Side-chain swaps in a minibinder against a bacterial DUF4160 protein

An exposed phenylalanine on a strand marks the site considered here on a bacterial DUF4160 domain-containing protein. Glutamates lie close by, and a neighbouring helix presents another phenylalanine along with arginines and lysines.

Target sequence: MPTILYINGWRIYFFANESNESIHVHCQKSEKRCKYWLDKELFEIEEAHSYNMNNKDKRIVRKIIFEHFDYIVEQWEKFEERKW

Starting binder, 90 residues: QAPAYLKRAGLSGEEERRAAAEAVEALERDAEEGARLLKEAASRREVMRIFQVLELDFEDMIERASGGERRRYEEVKARIQAAIEAIRRQ

The predicted pose of the binder on its target:
Amino acid sequence: MPTILYINGWRIYFFANESNESIHVHCQKSEKRCKYWLDKELFEIEEAHSYNMNNKDKRIVRKIIFEHFDYIVEQWEKFEERKW
Amino acid sequence: QAPAYLKRAGLSGEEERRAAAEAVEALERDAEEGARLLKEAASRREVMRIFQVLELDFEDMIERASGGERRRYEEVKARIQAAIEAIRRQ
Repeated sequence: MPTILYINGWRIYFFANESNESIHVHCQKSEKRCKYWLDKELFEIEEAHSYNMNNKDKRIVRKIIFEHFDYIVEQWEKFEERKW
Repeated sequence: QAPAYLKRAGLSGEEERRAAAEAVEALERDAEEGARLLKEAASRREVMRIFQVLELDFEDMIERASGGERRRYEEVKARIQAAIEAIRRQ
């Protein structure tokens, strides 16, 4: 599970065993966890699921994802290429 | 308080939010002129990134506000959303 960002206690990473899914990230800080889908064409994100997060937590994570959007997409493409 | 990850351009998060809010206000007065100014001042993707983060900052402020202050923040958020959609259609 490669960690691609660590910001303000939030770990942003990919699952190593996921295949053929759309661009996504997992985010974790302590007991808080979530998964977001990224839409490269629309420059938008969508929550897949979350655990132990309030709306403020979600806004913090969404800000991190938007700020690093292009980097995350670049890292995802390298991650997907490496699977083969 | 300004999020630390918004300081990439050498501006505080607060200064970046103020500049983006001013761009939104310009769009209010003249949508075509405002969009032209934003396109000339920054890349389309950079503008989108700023507006997406700014919308979230306003959601945070709305949650803590009440009365007229809340209504004012909601108006600005709606204008940011409209600007995002306008930029996407170009």

All structures here are predicted, and every binding outcome is computed from them, not measured. The starting binder meets the target mainly through helix 4, with R88 reaching in from helix 5. Each design is made from and compared with the best one so far, called the working design, which is initially the starting binder.

The first design carries D60Y/R64D on helix 4. Binder D60 lies against target R59 and forms a salt bridge with it, while binder R64 has no stable partner on the target. With these swaps, the binder is predicted to end up binding far worse. The complex cannot be modelled reliably, so the new contacts are unknown. Losing an acid beside target R59 is a plausible cause, but the effects of the two swaps cannot be separated.

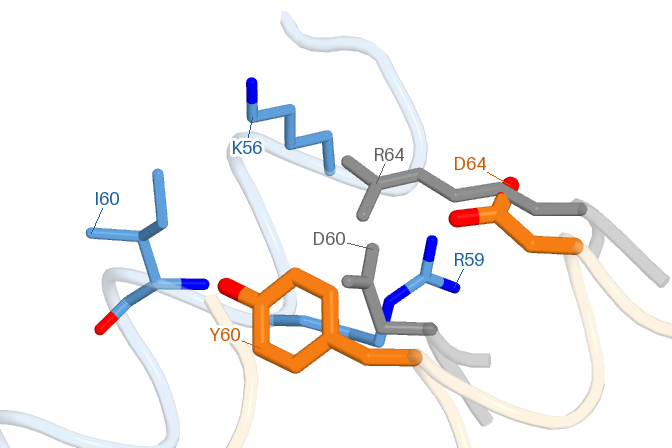
D60Y/R64D near target K56, R59 and I60, with old side chains in gray, new ones in orange and target residues in blue. These views use one predicted model apiece and draw its polar contacts as dashes; the description keeps to bonds found in a majority of the models.

D60K alone reverses the charge of the same aspartate, the partner of target R59. If tested, this design is expected to come out behind the working design. The lysine only grazes target R59, and farther away binder R88 loses its hydrogen bond to the backbone of target L42. A positive side chain probably suits this basic patch poorly, since it replaces attraction with repulsion.

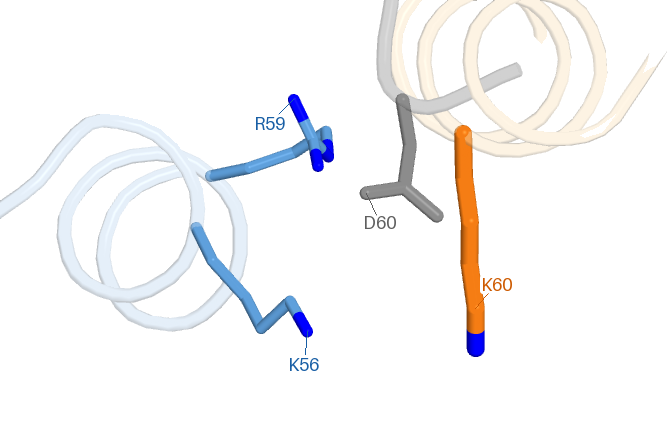
D60K beside target K56 and R59.

A4T changes an alanine on helix 1 that makes no lasting contact with the target. In this variant, the binder's predicted hold is essentially unchanged. The threonine also stays clear of the target, which likely explains the indifference, and the swap is not kept.

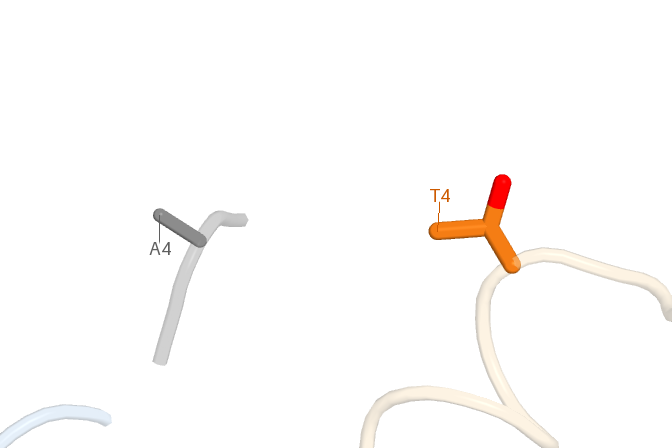
A4T, with the old binder superposed on the new pose and no target residue near enough to draw.

D57Q/R88N removes two charges from the binder. D57 forms a salt bridge with target K63, while R88 pairs with target E44 and hydrogen-bonds to the backbone of target L42. Relative to the working design, computed binding deteriorates. Binder Q57 and N88 still reach target K63 and E44, respectively, but through hydrogen bonds alone. Weaker charge attraction may contribute in this setting, although neither swap can be blamed individually. The starting binder remains the working design.

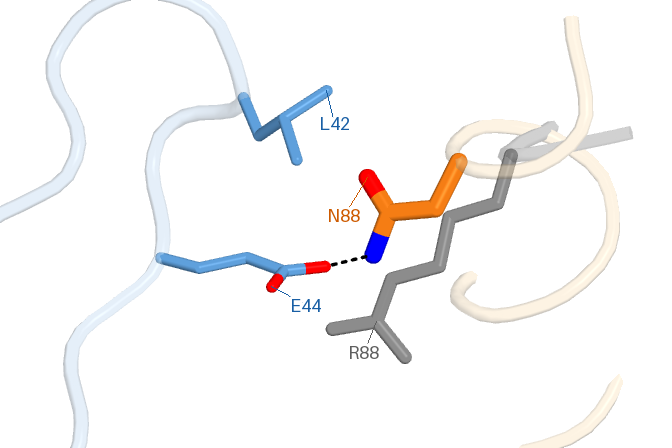
R88N from D57Q/R88N near target L42 and E44, with the old binder superposed on the new pose.

L56V shortens a leucine in the middle of helix 4 that rests against target R59, R62, K63 and F66. What this swap does is boost predicted binding, and it enters the working design. The valine keeps those contacts except the one with target K63. In addition, binder V53 now packs against target F66 and E67, and binder E59 gains a salt bridge with target R62. A smaller hydrophobic side chain seems to let the two helices settle together, bringing its neighbours into play.

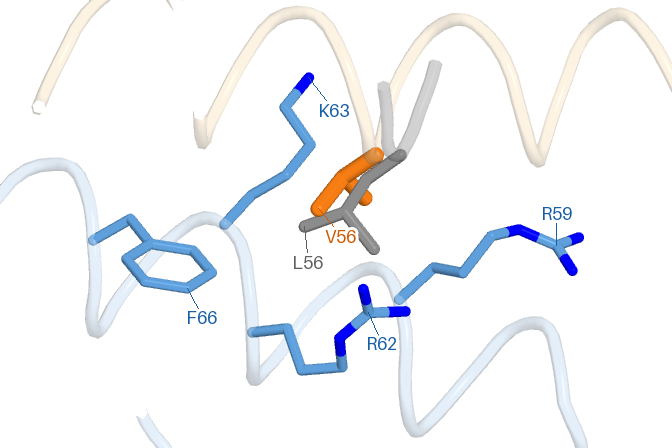
L56V among target R59, R62, K63 and F66.

R88N is now made alone, on the background containing V56. Here the arginine lies against target L42 and E44, hydrogen-bonding to the backbone of the former and forming a salt bridge with the latter. With this swap, the binder is predicted to bind better, so N88 is carried forward. The asparagine keeps the backbone bond and the packing at target L42 but lets go of E44. These contacts do not readily explain the gain, though a shorter side chain may cost less to hold still. The earlier paired design, on a different background, is thus a poor guide to this single swap.

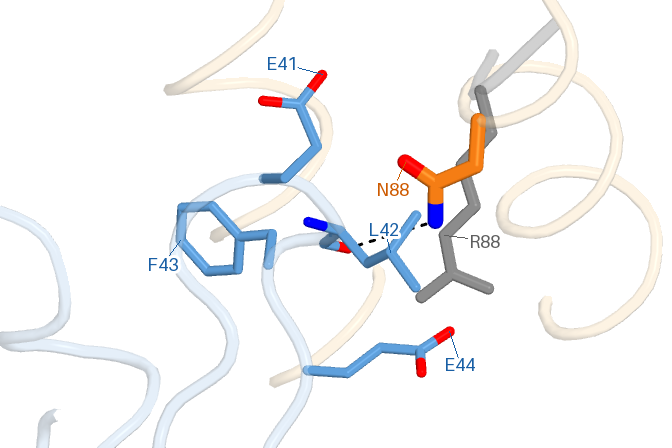
R88N beside target E41, L42, F43 and E44.

R45A trims an arginine near the start of helix 4 that covers target F43, forms a salt bridge with target D70 and hydrogen-bonds to the backbone of target K40. The binder ends up with worse modelled binding. Alanine scarcely reaches target F43 or D70. Elsewhere, binder R44 picks up a hydrogen bond to the backbone of target E41, and binder R64 sits close to the like-charged target K56. The loss probably reflects the arginine's ability to span the target's loop, strand and helix at once.

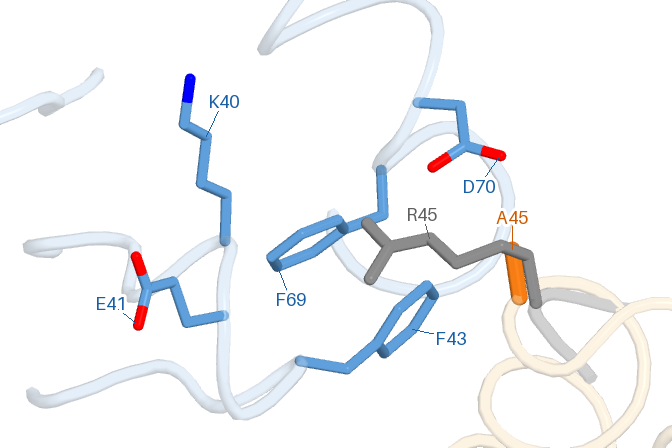
R45A with target K40, E41, F43, F69 and D70.

Q52W/V53N alters the centre of helix 4. Binder Q52 hydrogen-bonds to the backbone of target F43 and lies against target F43 and F66, while binder V53 touches target K63, F66 and E67. In a test, this design would be expected to fall far behind the working design. The tryptophan keeps the glutamine's contacts and also meets target E44, the asparagine trades packing for a hydrogen bond to target E67, and binder V56 loses target F66. Added bulk, lost hydrophobic surface or both may loosen the fit around that ring.

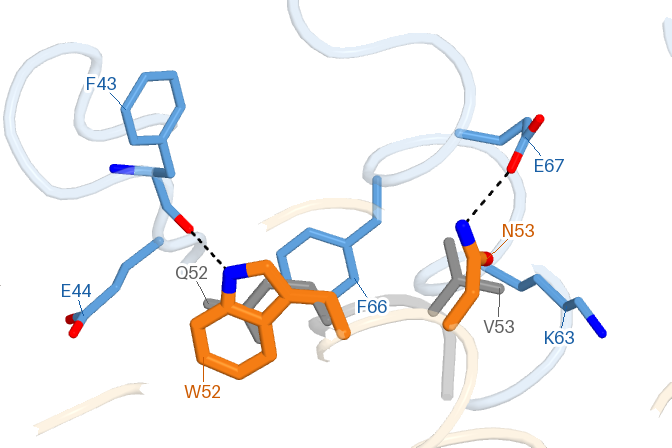
Q52W/V53N with target F43, E44, K63, F66 and E67.

E63D shortens a helix 4 glutamate that forms a salt bridge with target R59. The variant's computed hold on the target is about the same, and the swap is not adopted. Aspartate makes the same bridge, which suggests that this position has some latitude in side-chain length.

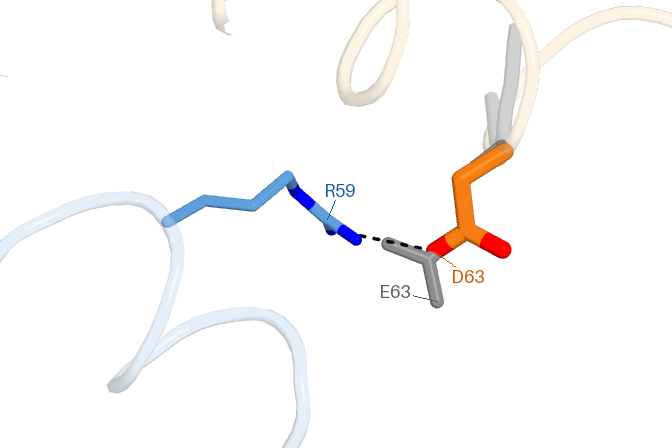
E63D beside target R59.

Q52E puts an acid in place of the glutamine that touches target F43 and F66 and bonds to the F43 backbone. Against the working design, predicted binding deteriorates sharply. No trustworthy arrangement of the complex emerges. Glutamate has nearly the shape of glutamine but cannot ordinarily donate a hydrogen bond, and it would bring a negative charge close to the aromatic rings and target E44. Either feature could account for the loss.

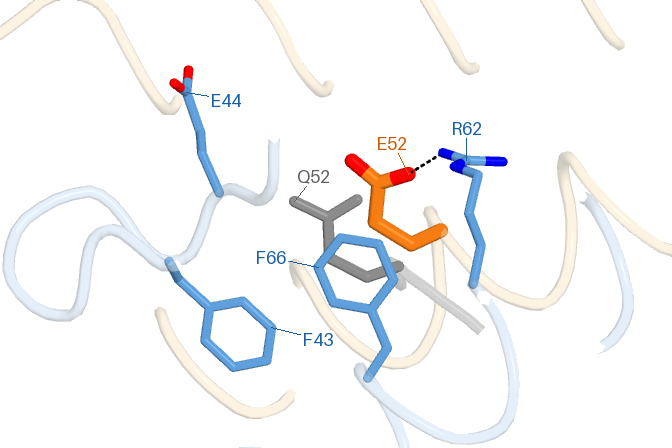
Q52E near target F43, E44, R62 and F66.

E59I replaces the helix 4 glutamate that pairs with target R62 in the working design. Its effect is to reduce modelled binding greatly. The binder can no longer be placed with confidence, so there are no isoleucine contacts to inspect. A hydrophobic side chain presumably leaves the nearby target arginines short of a countercharge.

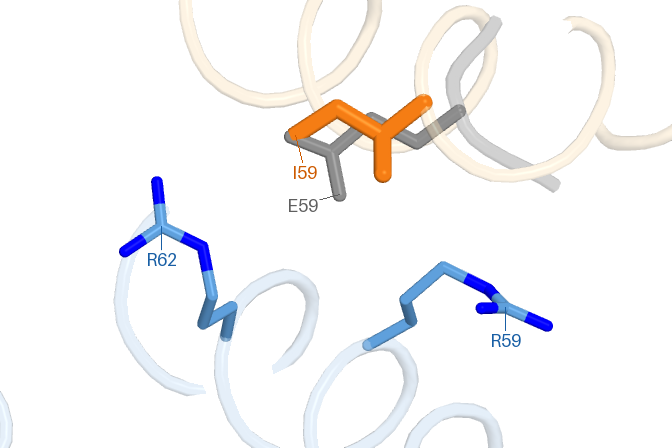
E59I near target R59 and R62.

V56F introduces an aromatic ring where the binder's valine nestles against target R59, R62 and F66. If this swap is made, the binder is expected to bind far worse. Its position on the target becomes uncertain, and crowding is the likely cause. Valine ranks above leucine here and far above phenylalanine, as would follow if there were little room between the helices.

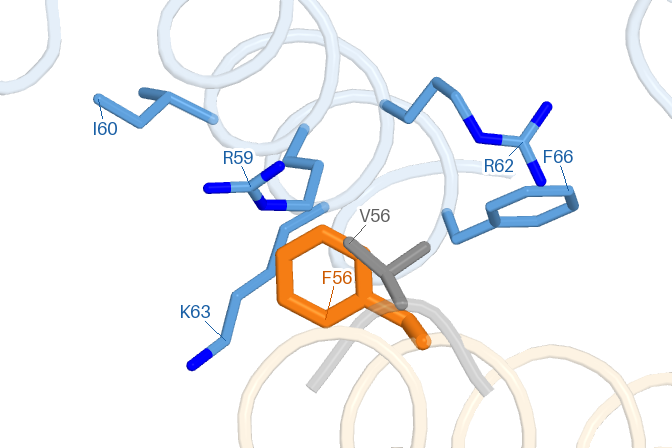
V56F among target R59, I60, R62, K63 and F66.

K7L/N88Q changes a helix 1 lysine with no consistent target contact, together with the asparagine that rests on target L42 and bonds to its backbone. As modelled, the binder ends up binding about as well as before, and neither swap is kept. The leucine finds no partner, while the glutamine preserves the contacts with target L42 and adds a hydrogen bond to target E44, as does binder Q52. These extra bonds may do little more than replace bonds to water.

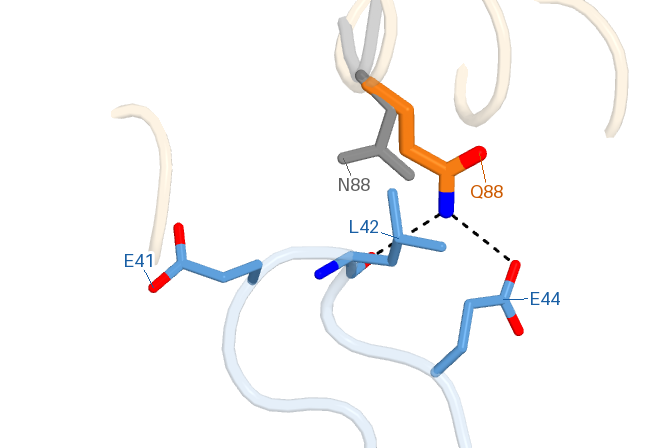
N88Q from K7L/N88Q beside target E41, L42 and E44.

R45L puts a hydrophobic residue in place of the arginine that engages target F43, D70 and the backbone of K40. If tested, this design is predicted to trail the working design. Leucine still rests on target F43 but makes neither polar interaction. Taken with the alanine result, this suggests that covering the ring is not enough and that the arginine's charged tip matters.

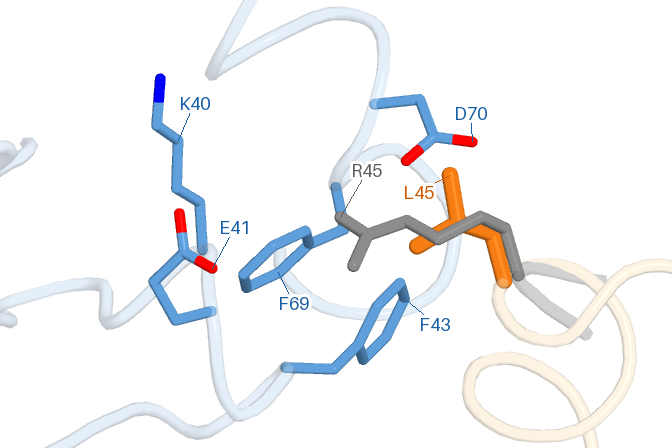
R45L with target K40, E41, F43, F69 and D70.

E32P/E55K replaces two binder glutamates: E32 on helix 3 has no settled contact with the target, and E55 on helix 4 forms a salt bridge with target R62. In this variant, the binder's predicted hold is far stronger, and both swaps join the working design. The proline stays off the interface, the lysine only brushes target E44, and binder Q52 gains a hydrogen bond to that same glutamate. A positive charge may suit the surroundings of target E44 better, while binder E59 still serves target R62, and the proline could affect the binder's own fold. The contacts do not fully explain so large a gain, and neither swap is tested alone.

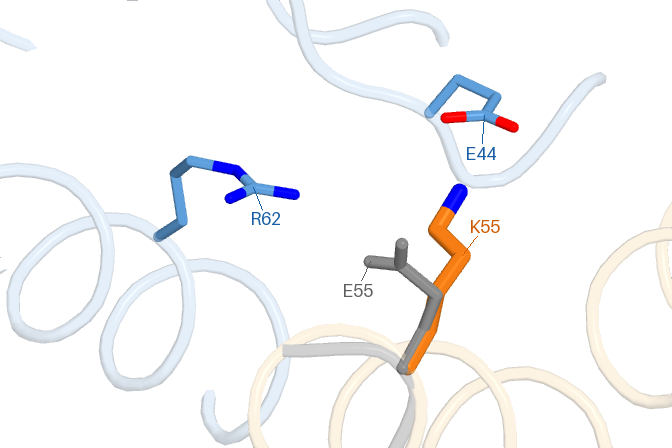
E55K from E32P/E55K near target E44 and R62.

M48Q/I84R alters a helix 4 methionine that lies on target F43 and a helix 5 isoleucine that just reaches target E44. Relative to the working design, computed binding stays about the same, and the pair is not carried forward. The glutamine still covers target F43, binder Q52 regains its packing on that ring, and the arginine hydrogen-bonds to the backbone of target L42 and F43. The cost of taking polar groups out of water may offset the new bonds, or the two swaps may cancel each other.

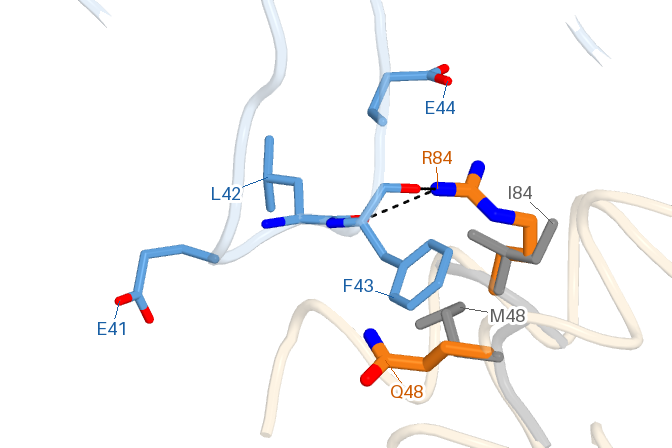
M48Q/I84R with target E41, L42, F43 and E44.

D57Y exchanges the aspartate that pairs with target K63 for an aromatic residue. What it does, in effect, is leave predicted binding as it was, so the working design keeps the aspartate. The tyrosine makes no lasting contact with the target, which suggests that this salt bridge is dispensable, at least on the present background.

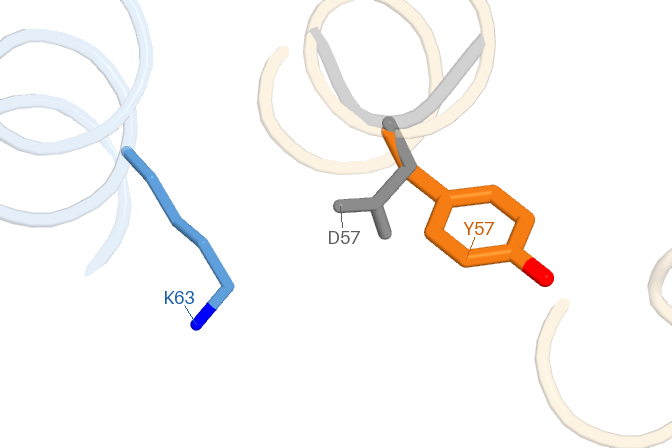
D57Y beside target K63.

R45E/Q52R changes two binder residues beside target F43. Binder R45 covers that ring and bonds to target D70 and the K40 backbone, while binder Q52 hydrogen-bonds to target E44 and the F43 backbone and rests on target F66. If these swaps are made, the binder is expected to bind worse. The glutamate hardly meets target F43 or D70. The new arginine lies against target F43, E44 and F66, forms a salt bridge with E44 and bonds to the backbone of L42 and F43. Losing the interactions at position 45 may outweigh these additions, in keeping with the other swaps there, but the arginine's own effect is not isolated.

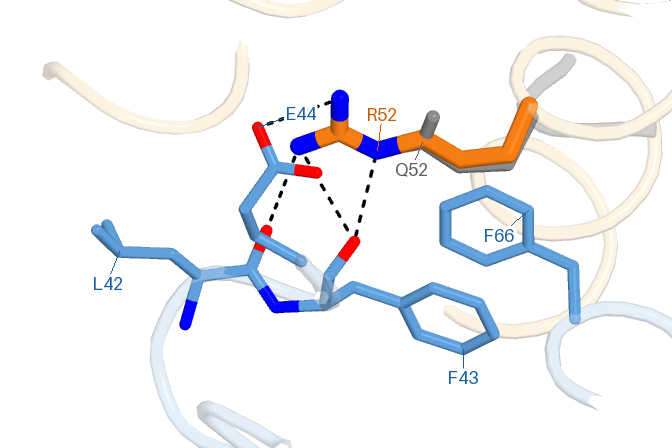
Q52R from R45E/Q52R with target L42, F43, E44 and F66.

The best design overall carries E32P/E55K/L56V/R88N. It is predicted to bind far better than the starting binder, and its interface is modelled with confidence.

Final binder: QAPAYLKRAGLSGEEERRAAAEAVEALERDAPEGARLLKEAASRREVMRIFQVLKVDFEDMIERASGGERRRYEEVKARIQAAIEAINRQ

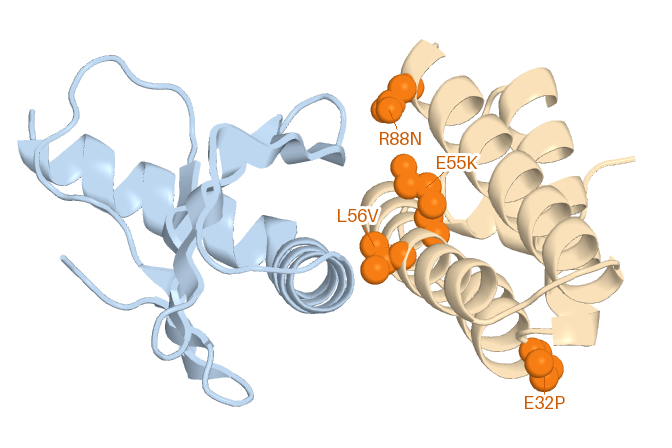
The whole final complex, with the target in pale blue, the binder in pale orange and the side chains that differ from the start as orange spheres.

The predictions favor a binder that lays one helix across target F43 and F66 and answers the charges on either side. At binder position 45 they favor arginine, which covers target F43 while reaching D70 and the K40 backbone. Position 52 is best served by glutamine among the residues tried, with valines at 53 and 56 fitting closely against target F66. Acids at binder positions 59 and 60 meet the basic patch of target K56, R59 and R62, and either acid serves at 63. At position 88, asparagine or glutamine holds the backbone of target L42. Binder P32 and K55 are favored as a pair, whereas positions 4 and 57 tolerate the single swaps tried.

The changes to avoid, by the same predictions, are a bulky side chain at binder position 56, an acid at 52, tryptophan at 52 combined with asparagine at 53, and loss of the arginine at 45 or the acids at 59 and 60. Extra hydrogen bonds along the target's strand do not by themselves improve computed binding, which appears to depend more on a close fit at the two rings and a few well-placed charges.